Side-chain changes in a nanobody designed against a cupin protein

The target is a cupin domain-containing protein from Actinomycetes, possibly one domain of it.

Target sequence: MSYPESVYFGDTGETIATLRPATGEADILMESGVRVSYLTTAAQSAGEFGLYRWDFGDQATGPAPHFHRSISESFFVLSGIVTLFDGAQEHETGPGDFLFVPKGGIHSFRNDHGPASMLILFTPGAPREGYFELLGEVAAGRLAFTPEEWVAICKDNDQFYPDTAPR

Starting nanobody (VHH), numbered sequentially along the chain: EVQLVESGGGLVQPGGSLRLSCVGSGRNFELYPMGWYRQAPGQEPEFLARIWISGNTKYADSVKGRFTISRDLAKSTVYLQMDYLKPEDTAVYYCNAESIFFNGEAWGQGTQVTVSS

Backbone model:
């Protein structure tokens, strides 16, 4: 494997880096106390990746086991304890622990032990912001769907629930 | 917030049948994957069956072929049909709605099933 082909051809480089301070406000605040910060979106990275900080509150939350068909997903724990499901078993993970989920990999995450924080990386980038914002509105009780509508929304957001996934 | 109430438990002879019901309520209840678990005294909870909104199902090997999960969306109810019951099936049976909206999962209070002659 070699490096990708060059796409920047200037001679001196550009002053175009963007800092996101840790003290900034989250982009989403969910009723459960979850805060999501958009560190780099697919739009900002030209589709190369998406990177989010996920800060759990006191309430234990997380998705049911699921998988993605177009993106990989990685978790890096920053603080507290995050229960990460790898498709076979649950792991109570702490700061510095990392889970890589390839496309098709069954996974879930949950803060069974109070507040926690992690990074979520998606490769390639995808428009996950709208999906996370939608989840926040549904959790707050401001949106409702028929089963047919929900299945379509999940498909449009690359969210698939396995028939055989253990709890 | 989703709330669940089980019913249909009771005393049954070995080889008999029971149908458990789980009535759910709350916003978007019909979207949740629903499951059944059981717990005998001094044992860990055991997964039995799950049904997704697609209609797909999964069963634990211990009950495959004897238990059937189904749902009636119009009645907001999930069923567990239990056939060929054995004394080993004696337990408290719980239904569960899995979290899909980052709002936590929900459990019922349980219904007792006793299989004895």
């Amino acid at each position: 494997m070699s490096y990708p082909e060059s796409v920047y051809f200037g001679d001196t480089g550009e002053t175009i880096a963007t800092l996101r301070p840790a003290t900034g406000e989250a982009d989403i605040l969910m009723e459960s106390g979850v805060r999501v910060s958009y560190l780099t979106t697919a739009a900002q990275s030209a589709g190369e990746f998406g990177l989010y900080r996920w800060d759990f509150g006191d309430q234990a939350t997380g998705p049911a086991p699921h998988f993605h068909r177009s993106i990989s997903e990685s978790f890096f724990v920053l603080s507290g304890i995050v229960t990460l499901f790898d498709g076979a078993q649950e792991h109570e993970t702490g700061p510095g622990d990392f889970l890589f989920v390839p496309k098709g990999g069954i996974h879930s995450f949950r803060n069974d032990h109070g507040p926690a924080s992690m990074l979520i990386l998606f490769t390639p980038g995808a428009p996950r912001e709208g999906y996370f914002e939608l989840l926040g509105e549904v959790a707050a009780g401001r949106l409702a769907f028929t089963p047919e509508e929900w299945v379509a929304i999940c498909k449009d957001n690359d969210q698939f629930y396995p028939d055989t996934a253990p709890r | 917030e989703v709330q669940l109430v089980e019913s249909g438990g009771g005393l049954v002879q070995p080889g008999g049948s029971l149908r458990l019901s789980c009535v759910g309520s709350g916003r978007n209840f019909e979207l949740y994957p629903m499951g059944w678990y059981r717990q005998a005294p001094g044992q860990e909870p055991e997964f039995l069956a799950r049904i997704w909104i697609s209609g797909n199902t999964k069963y634990a090997d211990s009950v495959k072929g004897r238990f059937t999960i189904s749902r009636d969306l119009a009645k907001s109810t999930v069923y567990l049909q239990m056939d060929y019951l054995k004394p080993e099936d004696t337990a408290v049976y719980y239904c569960n709605a899995e979290s899909i909206f980052f709002n936590g999962e929900a459990w019922g209070q349980g219904t007792q099933v006793t299989v004895s002659s």

All structures and effects described here are model predictions, and none has been tested by experiment.

1. The binder changes N103R and E105D, both in CDR3, were predicted to destabilize the complex. They added a positive charge and shortened an acidic side chain. Neither this design nor the starting nanobody could be placed reliably on the target, so no contact explained the result. The starting sequence remained the working design.

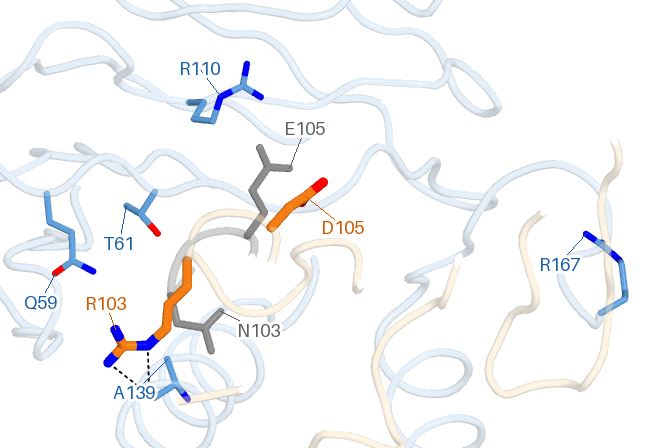
Binder changes N103R and E105D near target T61, R110 and R167, with old side chains in gray, new ones in orange and target residues in blue. The close-ups each come from a single predicted structure, whose polar contacts are dashed; only those that persist from model to model count as bonds in the text.

2. With E98N and F101T in CDR3, predicted binding was weaker. One change removed a negative charge, and the other replaced an aromatic ring with a small polar group. The binding geometry remained uncertain, and both were discarded.

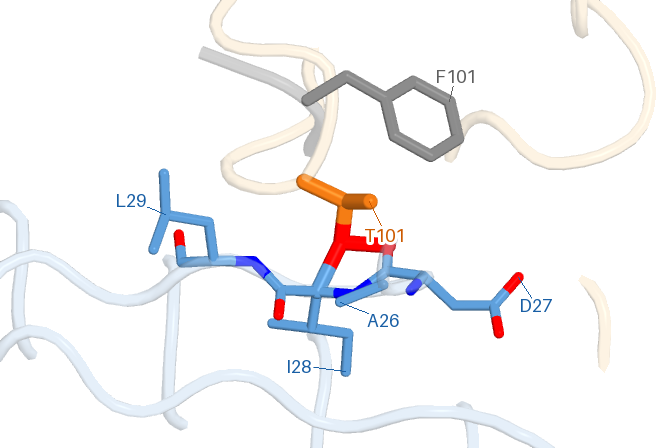
F101T near target D27, I28 and L29, with the old binder laid onto the new pose.

3. The CDR1 changes R27G, N28D and L31P also weakened predicted binding. Glycine loosens a backbone and proline restricts it, so the loop may have changed shape, but there was no dependable structure to show this. None was kept.

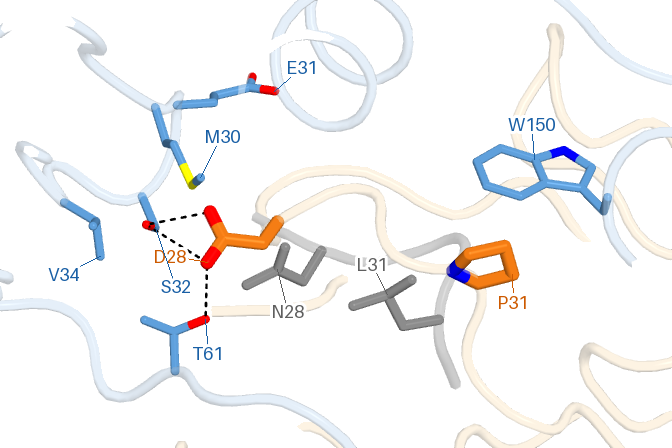
N28D and L31P near target M30, E31 and W150, with the old binder laid onto the new pose.

4. F101L and E105F were predicted to destabilize the complex. Trading an acidic residue for a ring made CDR3 more hydrophobic overall, yet the binder still had no well-defined position. The working design was unchanged.

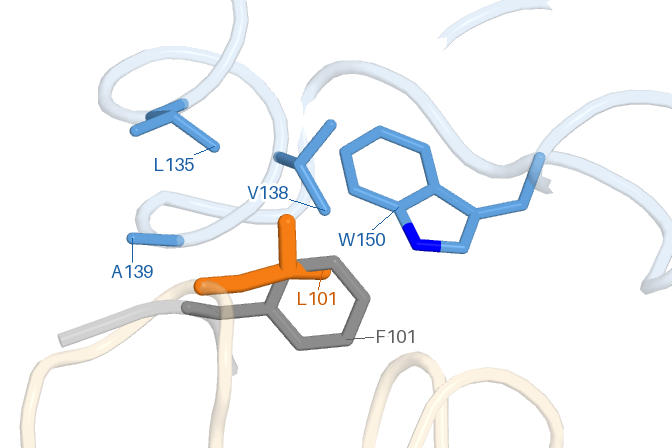
F101L beside target L135, V138, A139 and W150.

5. Combining L31H in CDR1 with I53F in CDR2 gave weaker predicted binding. Both put rings in place of branched aliphatic side chains. No contacts could be assigned with confidence, and the pair was dropped.

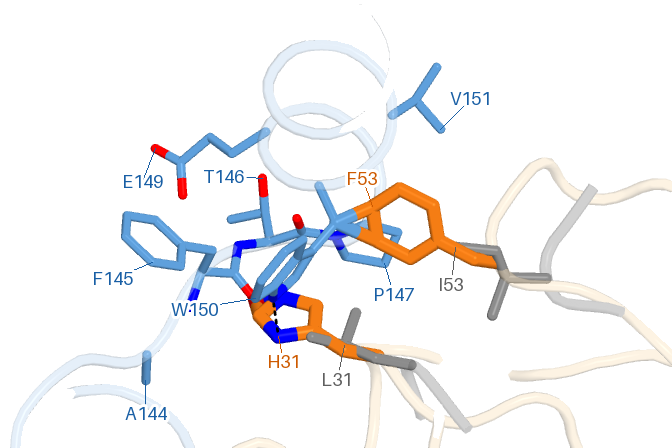
L31H and I53F near target F145, P147, W150 and V151.

6. E30F in CDR1 and W52I in CDR2 were predicted to make the complex less stable. One loop gained an aromatic group and the other lost one. The model again left the interface unresolved, and the starting sequence was retained.

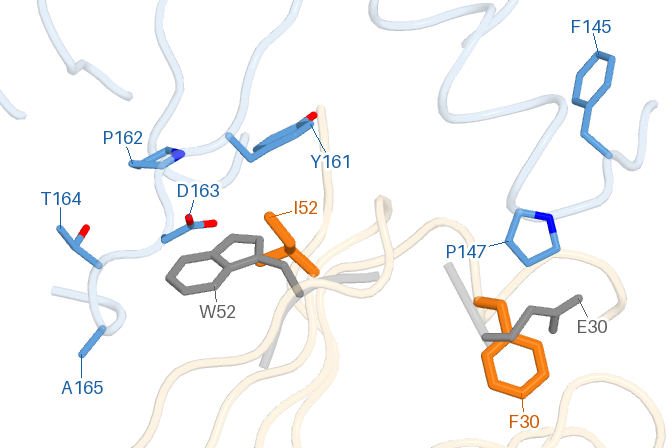
W52I and E30F near target P147, Y161 and D163.

7. P33I in CDR1 and F102I in CDR3 were predicted to stabilize the complex greatly. The binder now adopted a well-defined position. Its I102 lay against target M30, W54, G62, F109 and L135, and formed a backbone-to-backbone hydrogen bond with G62. A compact, branched side chain plausibly suited this largely hydrophobic site better than a rigid ring. Binder I33 only grazed target A64, although removing proline may have helped by freeing the backbone. The contributions could not be separated, and both changes entered the working design.

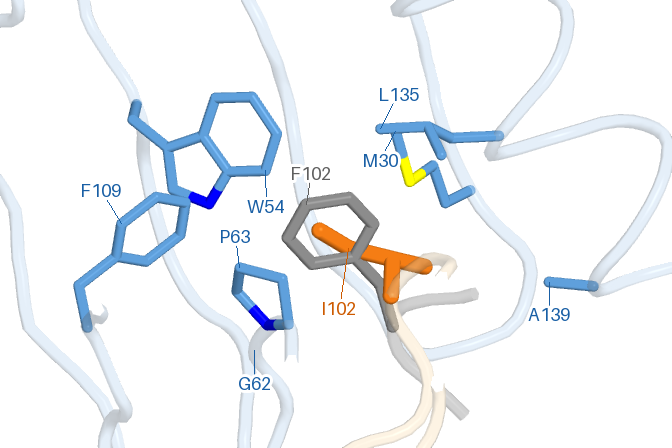
F102I among target M30, W54, G62, F109 and L135.

8. K58Y in CDR2, with F101L and N103G in CDR3, weakened predicted binding. Binder K58 had only brushed target D163, whereas tyrosine rested on T164. Binder L101 kept the ring's contacts with target V138, A139 and W150 and added L135, while position 103 stayed peripheral. Elsewhere, binder W52 reached target Y161 and binder E98 reached A64, but I102 lost target F109 and L135 while gaining V34. That shift at I102 may have outweighed the gains. The changes were rejected.

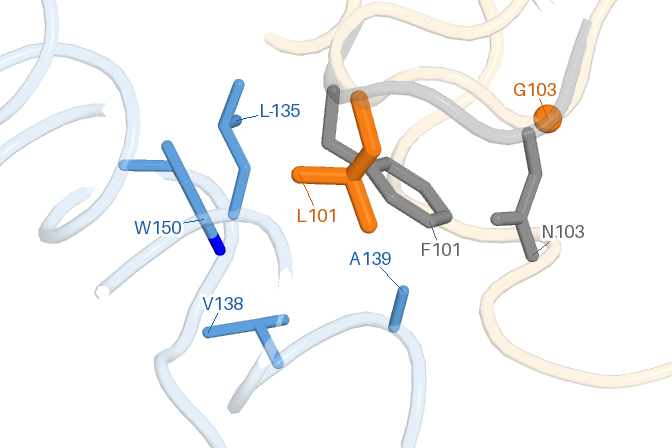
F101L and N103G with target L135, V138, A139 and W150.

9. The CDR3 pair I100W and G104D was predicted to destabilize the complex severely. Binder I100 had nestled against target W150 and Y161 and hydrogen-bonded to both through its backbone, while binder G104 had a backbone hydrogen bond to target G62. The new design could no longer be placed reliably. Tryptophan may have been too bulky, or the added charge poorly tolerated. Design 7 remained the working design.

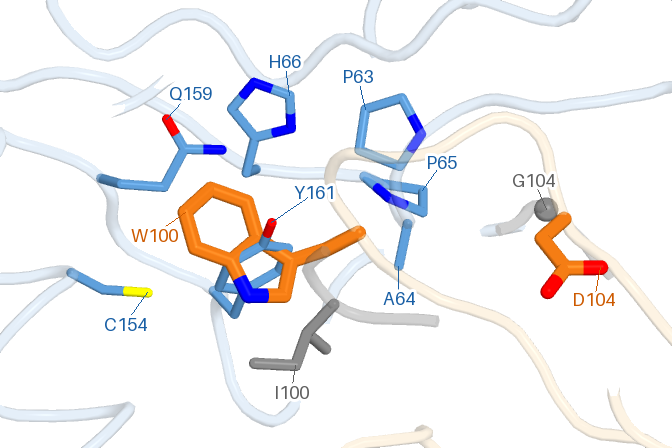
I100W and G104D near target P63, A64, C154 and Y161, with the variant laid onto the earlier design's pose.

10. S54L and K58Y in CDR2, with I100L in CDR3, strengthened predicted binding. Binder S54 and K58 had both been at the edge of target D163. Now L54 lay along P147, E148 and V151 of a target helix, and Y58 covered T164 and A165 in the target's C-terminal loop. Binder L100 preserved the backbone hydrogen bonds to target W150 and Y161 and still leaned on Y161. Binder W52 also reached Y161, although I102 lost target F109. The added nonpolar contact from CDR2 was a plausible source of the gain, but no change was isolated. All three were carried forward.

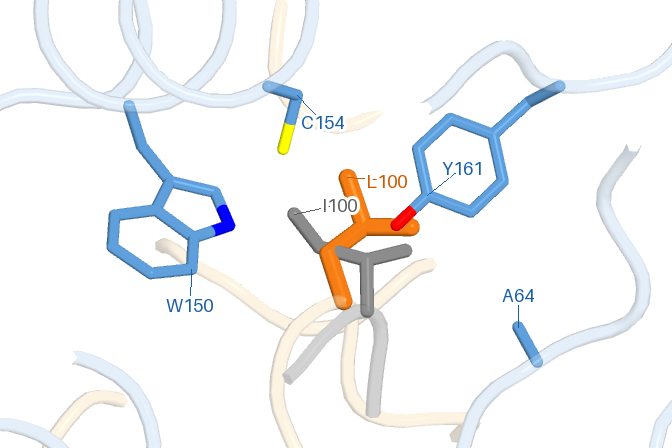
I100L beside target A64, W150, C154 and Y161.

11. With L31F and Y58D, predicted binding was much weaker. Binder F31 kept leucine's contacts with target P147 and W150 and added T146, but D58 gave up the tyrosine's hold on T164 and A165. Binder I53 also lost target P147, and L100 lost its hydrogen bond to W150, although W52 gained P162. The larger ring at 31 may have displaced its neighbors, and aspartate may have been repelled by target D163. Neither change was kept.

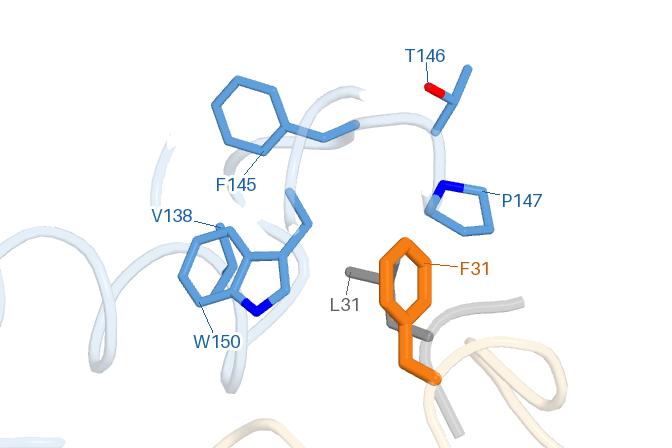
L31F beside target T146, P147 and W150.

12. Y58K, L100I and F101L left predicted binding essentially unchanged. Binder K58 formed a salt bridge with target D163 in place of the tyrosine's contacts. I100 lay against target W150 and Y161 but hydrogen-bonded only to Y161. L101 added target L135, while binder I102 lost side-chain contact with target W54 and G62. Gains and losses apparently balanced, and design 10 remained the working design.

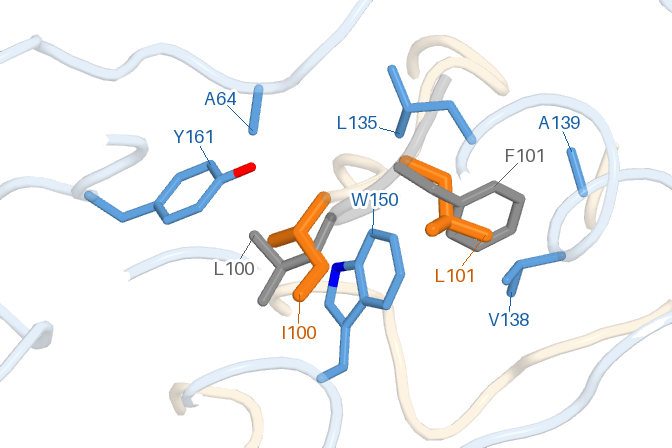
F101L and L100I with target L135, V138, W150 and Y161.

13. L31D and Y58R were predicted to destabilize the complex strongly. Charged groups replaced the binder leucine that met target P147 and W150 and the tyrosine that met T164 and A165, and the binding geometry became uncertain. Since a positive charge at 58 had been tolerated in design 12, aspartate against a hydrophobic patch was the likelier cause. Both changes were discarded.

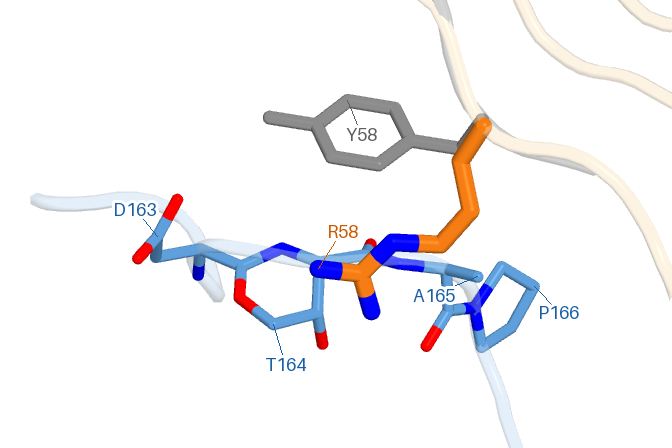
Y58R near target D163, T164 and A165, with the variant laid onto the earlier design's pose.

14. F101L together with I102L gave weaker predicted binding. Binder L101 gained target L135 but lost A139. L102 retained isoleucine's contacts, including the hydrogen bond to target G62, and added M30 and P63. Binder L100 also gained side-chain contact with target W150, and binder E105 formed a salt bridge with R167. These mostly added contacts did not explain the outcome. The pair was not adopted.

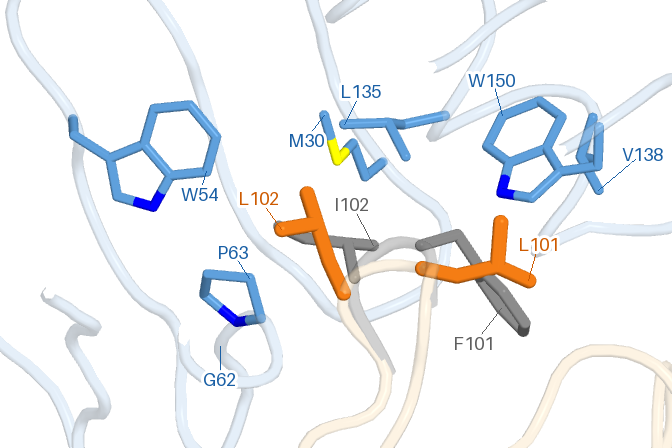
I102L and F101L among target M30, W54, P63, L135 and W150.

15. M34V in CDR1, W52G in CDR2 and G104N in CDR3 were predicted to stabilize the complex. Binder position 34 made no lasting target contact before or after, and G52 gave up the tryptophan's contact with target Y161. N104 exchanged glycine's backbone hydrogen bond to target G62 for contacts with A60, T61 and R110, a partly polar surface suited to an amide. Binder R50 gained hydrogen bonds to the backbone of target P162 and T164, perhaps using space vacated by the tryptophan, and binder R27 reached G141. Despite lost side-chain contacts from binder F101 to target W150 and from I102 to G62, the three changes together became the working design.

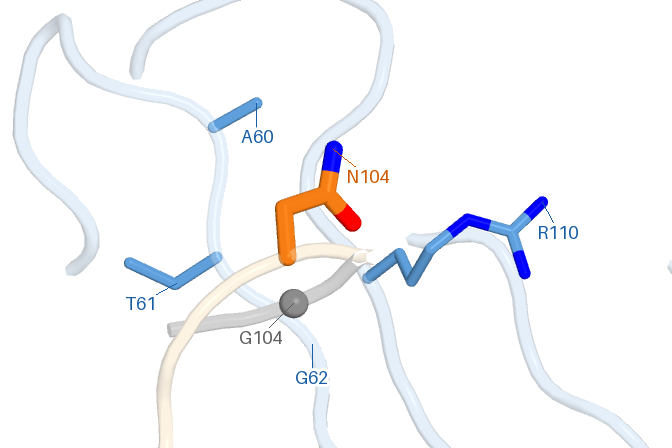
G104N beside target A60, T61, G62 and R110.

16. N28F, S99E and L100F made predicted binding far weaker. Binder N28 had hydrogen-bonded to the backbone of target V138, which a phenylalanine side chain cannot do. S99 had paired backbone to backbone with target A64, and L100 had sat against W150 and Y161. No reliable arrangement survived. As in design 9, an aromatic residue at 100 may have crowded the site, though any of the changes could have contributed. All were rejected.

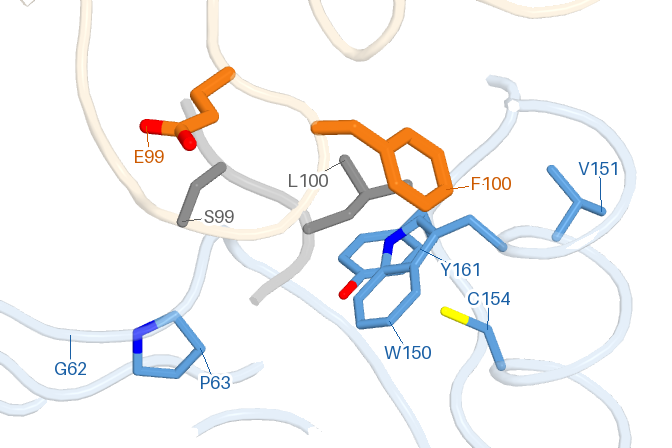
L100F and S99E near target G62, P63, W150 and Y161.

17. For E30D, Y58K and N103K, the prediction was a much less stable complex. Binder D30 still met target P147, and position 103 remained marginal. K58 lost the tyrosine's contacts with target D163, T164 and A165, this time without forming a salt bridge. Binder R50 lost its hydrogen bond to target P162, and binder E98 and S99 both lost their interactions with A64. The interface appeared to loosen in both CDR2 and CDR3, and the working design stood.

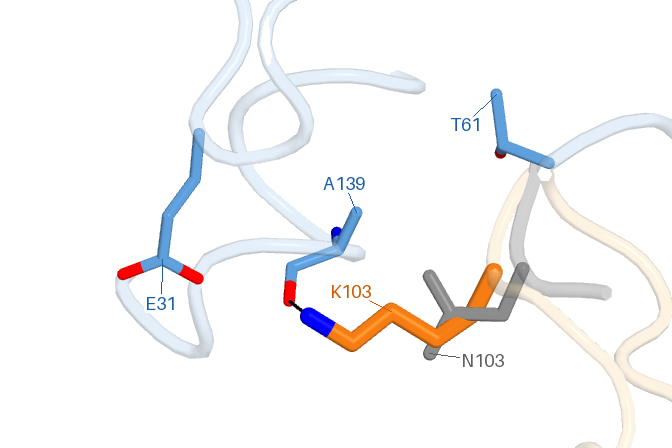
N103K near target E31, T61 and A139.

18. L31N, I53L and L54Y greatly weakened predicted binding. Binder L31, I53 and L54 had together covered the target helix bearing P147, E148, W150 and V151. After the changes, the binder's position was no longer well defined. A polar amide beside target W150, altered branching at 53 or a bulkier ring at 54 could each have spoiled the fit. None was retained.

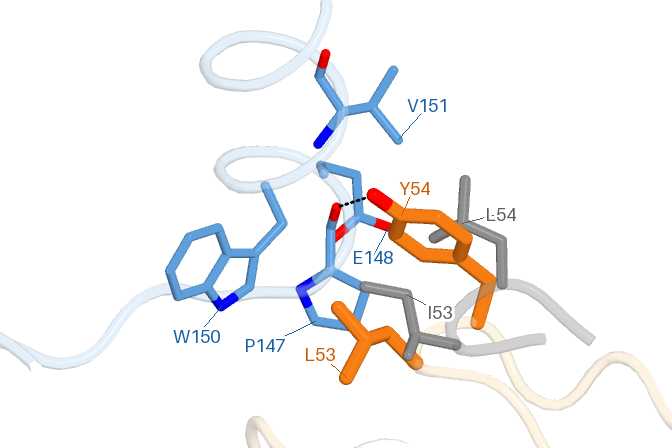
L54Y and I53L beside target P147, E148, W150 and V151.

Design 15 was the best overall, with a confidently modelled interface and far stronger predicted binding than the starting nanobody. It carried P33I, M34V, W52G, S54L, K58Y, I100L, F102I and G104N.

Final sequence: EVQLVESGGGLVQPGGSLRLSCVGSGRNFELYIVGWYRQAPGQEPEFLARIGILGNTYYADSVKGRFTISRDLAKSTVYLQMDYLKPEDTAVYYCNAESLFINNEAWGQGTQVTVSS

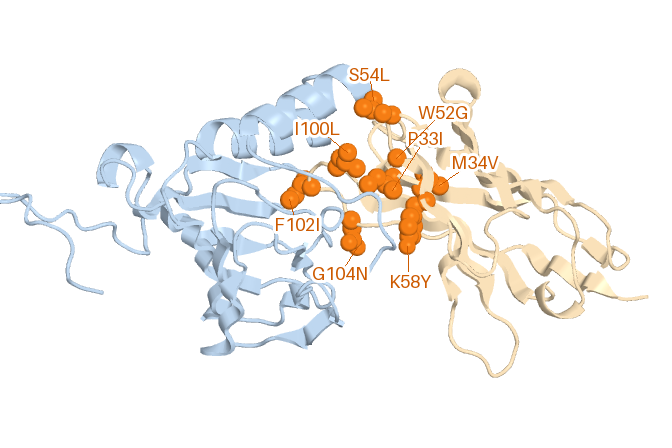
The final complex, with the target in pale blue, the binder in pale orange and side chains that differ from the start as orange spheres.

Because changes came in groups, the preferences at individual positions are inferences. In CDR3, the predictions favor isoleucine at binder 102 against target M30, W54 and L135, leucine or isoleucine at 100 against W150 and Y161, and phenylalanine at 101 against V138 and A139. Backbone hydrogen bonds from binder 99, 100 and 102 hold this loop in place, flanked by N104 near target R110 and a salt bridge from E98 to target R167.

The target helix around P147, W150 and V151 appears to suit aliphatic side chains at binder 31, 53 and 54. The target's C-terminal loop is met by binder Y58, by hydrogen bonds from R50 and N56, and by the framework rings Y37 and F47, with glycine acceptable at 52. Binder R27 and N28 supply hydrogen bonds to the target backbone from V138 to A140.

The predictions argue against aromatic bulk at binder 100, polar or bulky replacements at 31, and an acidic residue at 58. Lysine at 58 was an unreliable substitute for tyrosine, and additional contacts alone did not guarantee stronger predicted binding.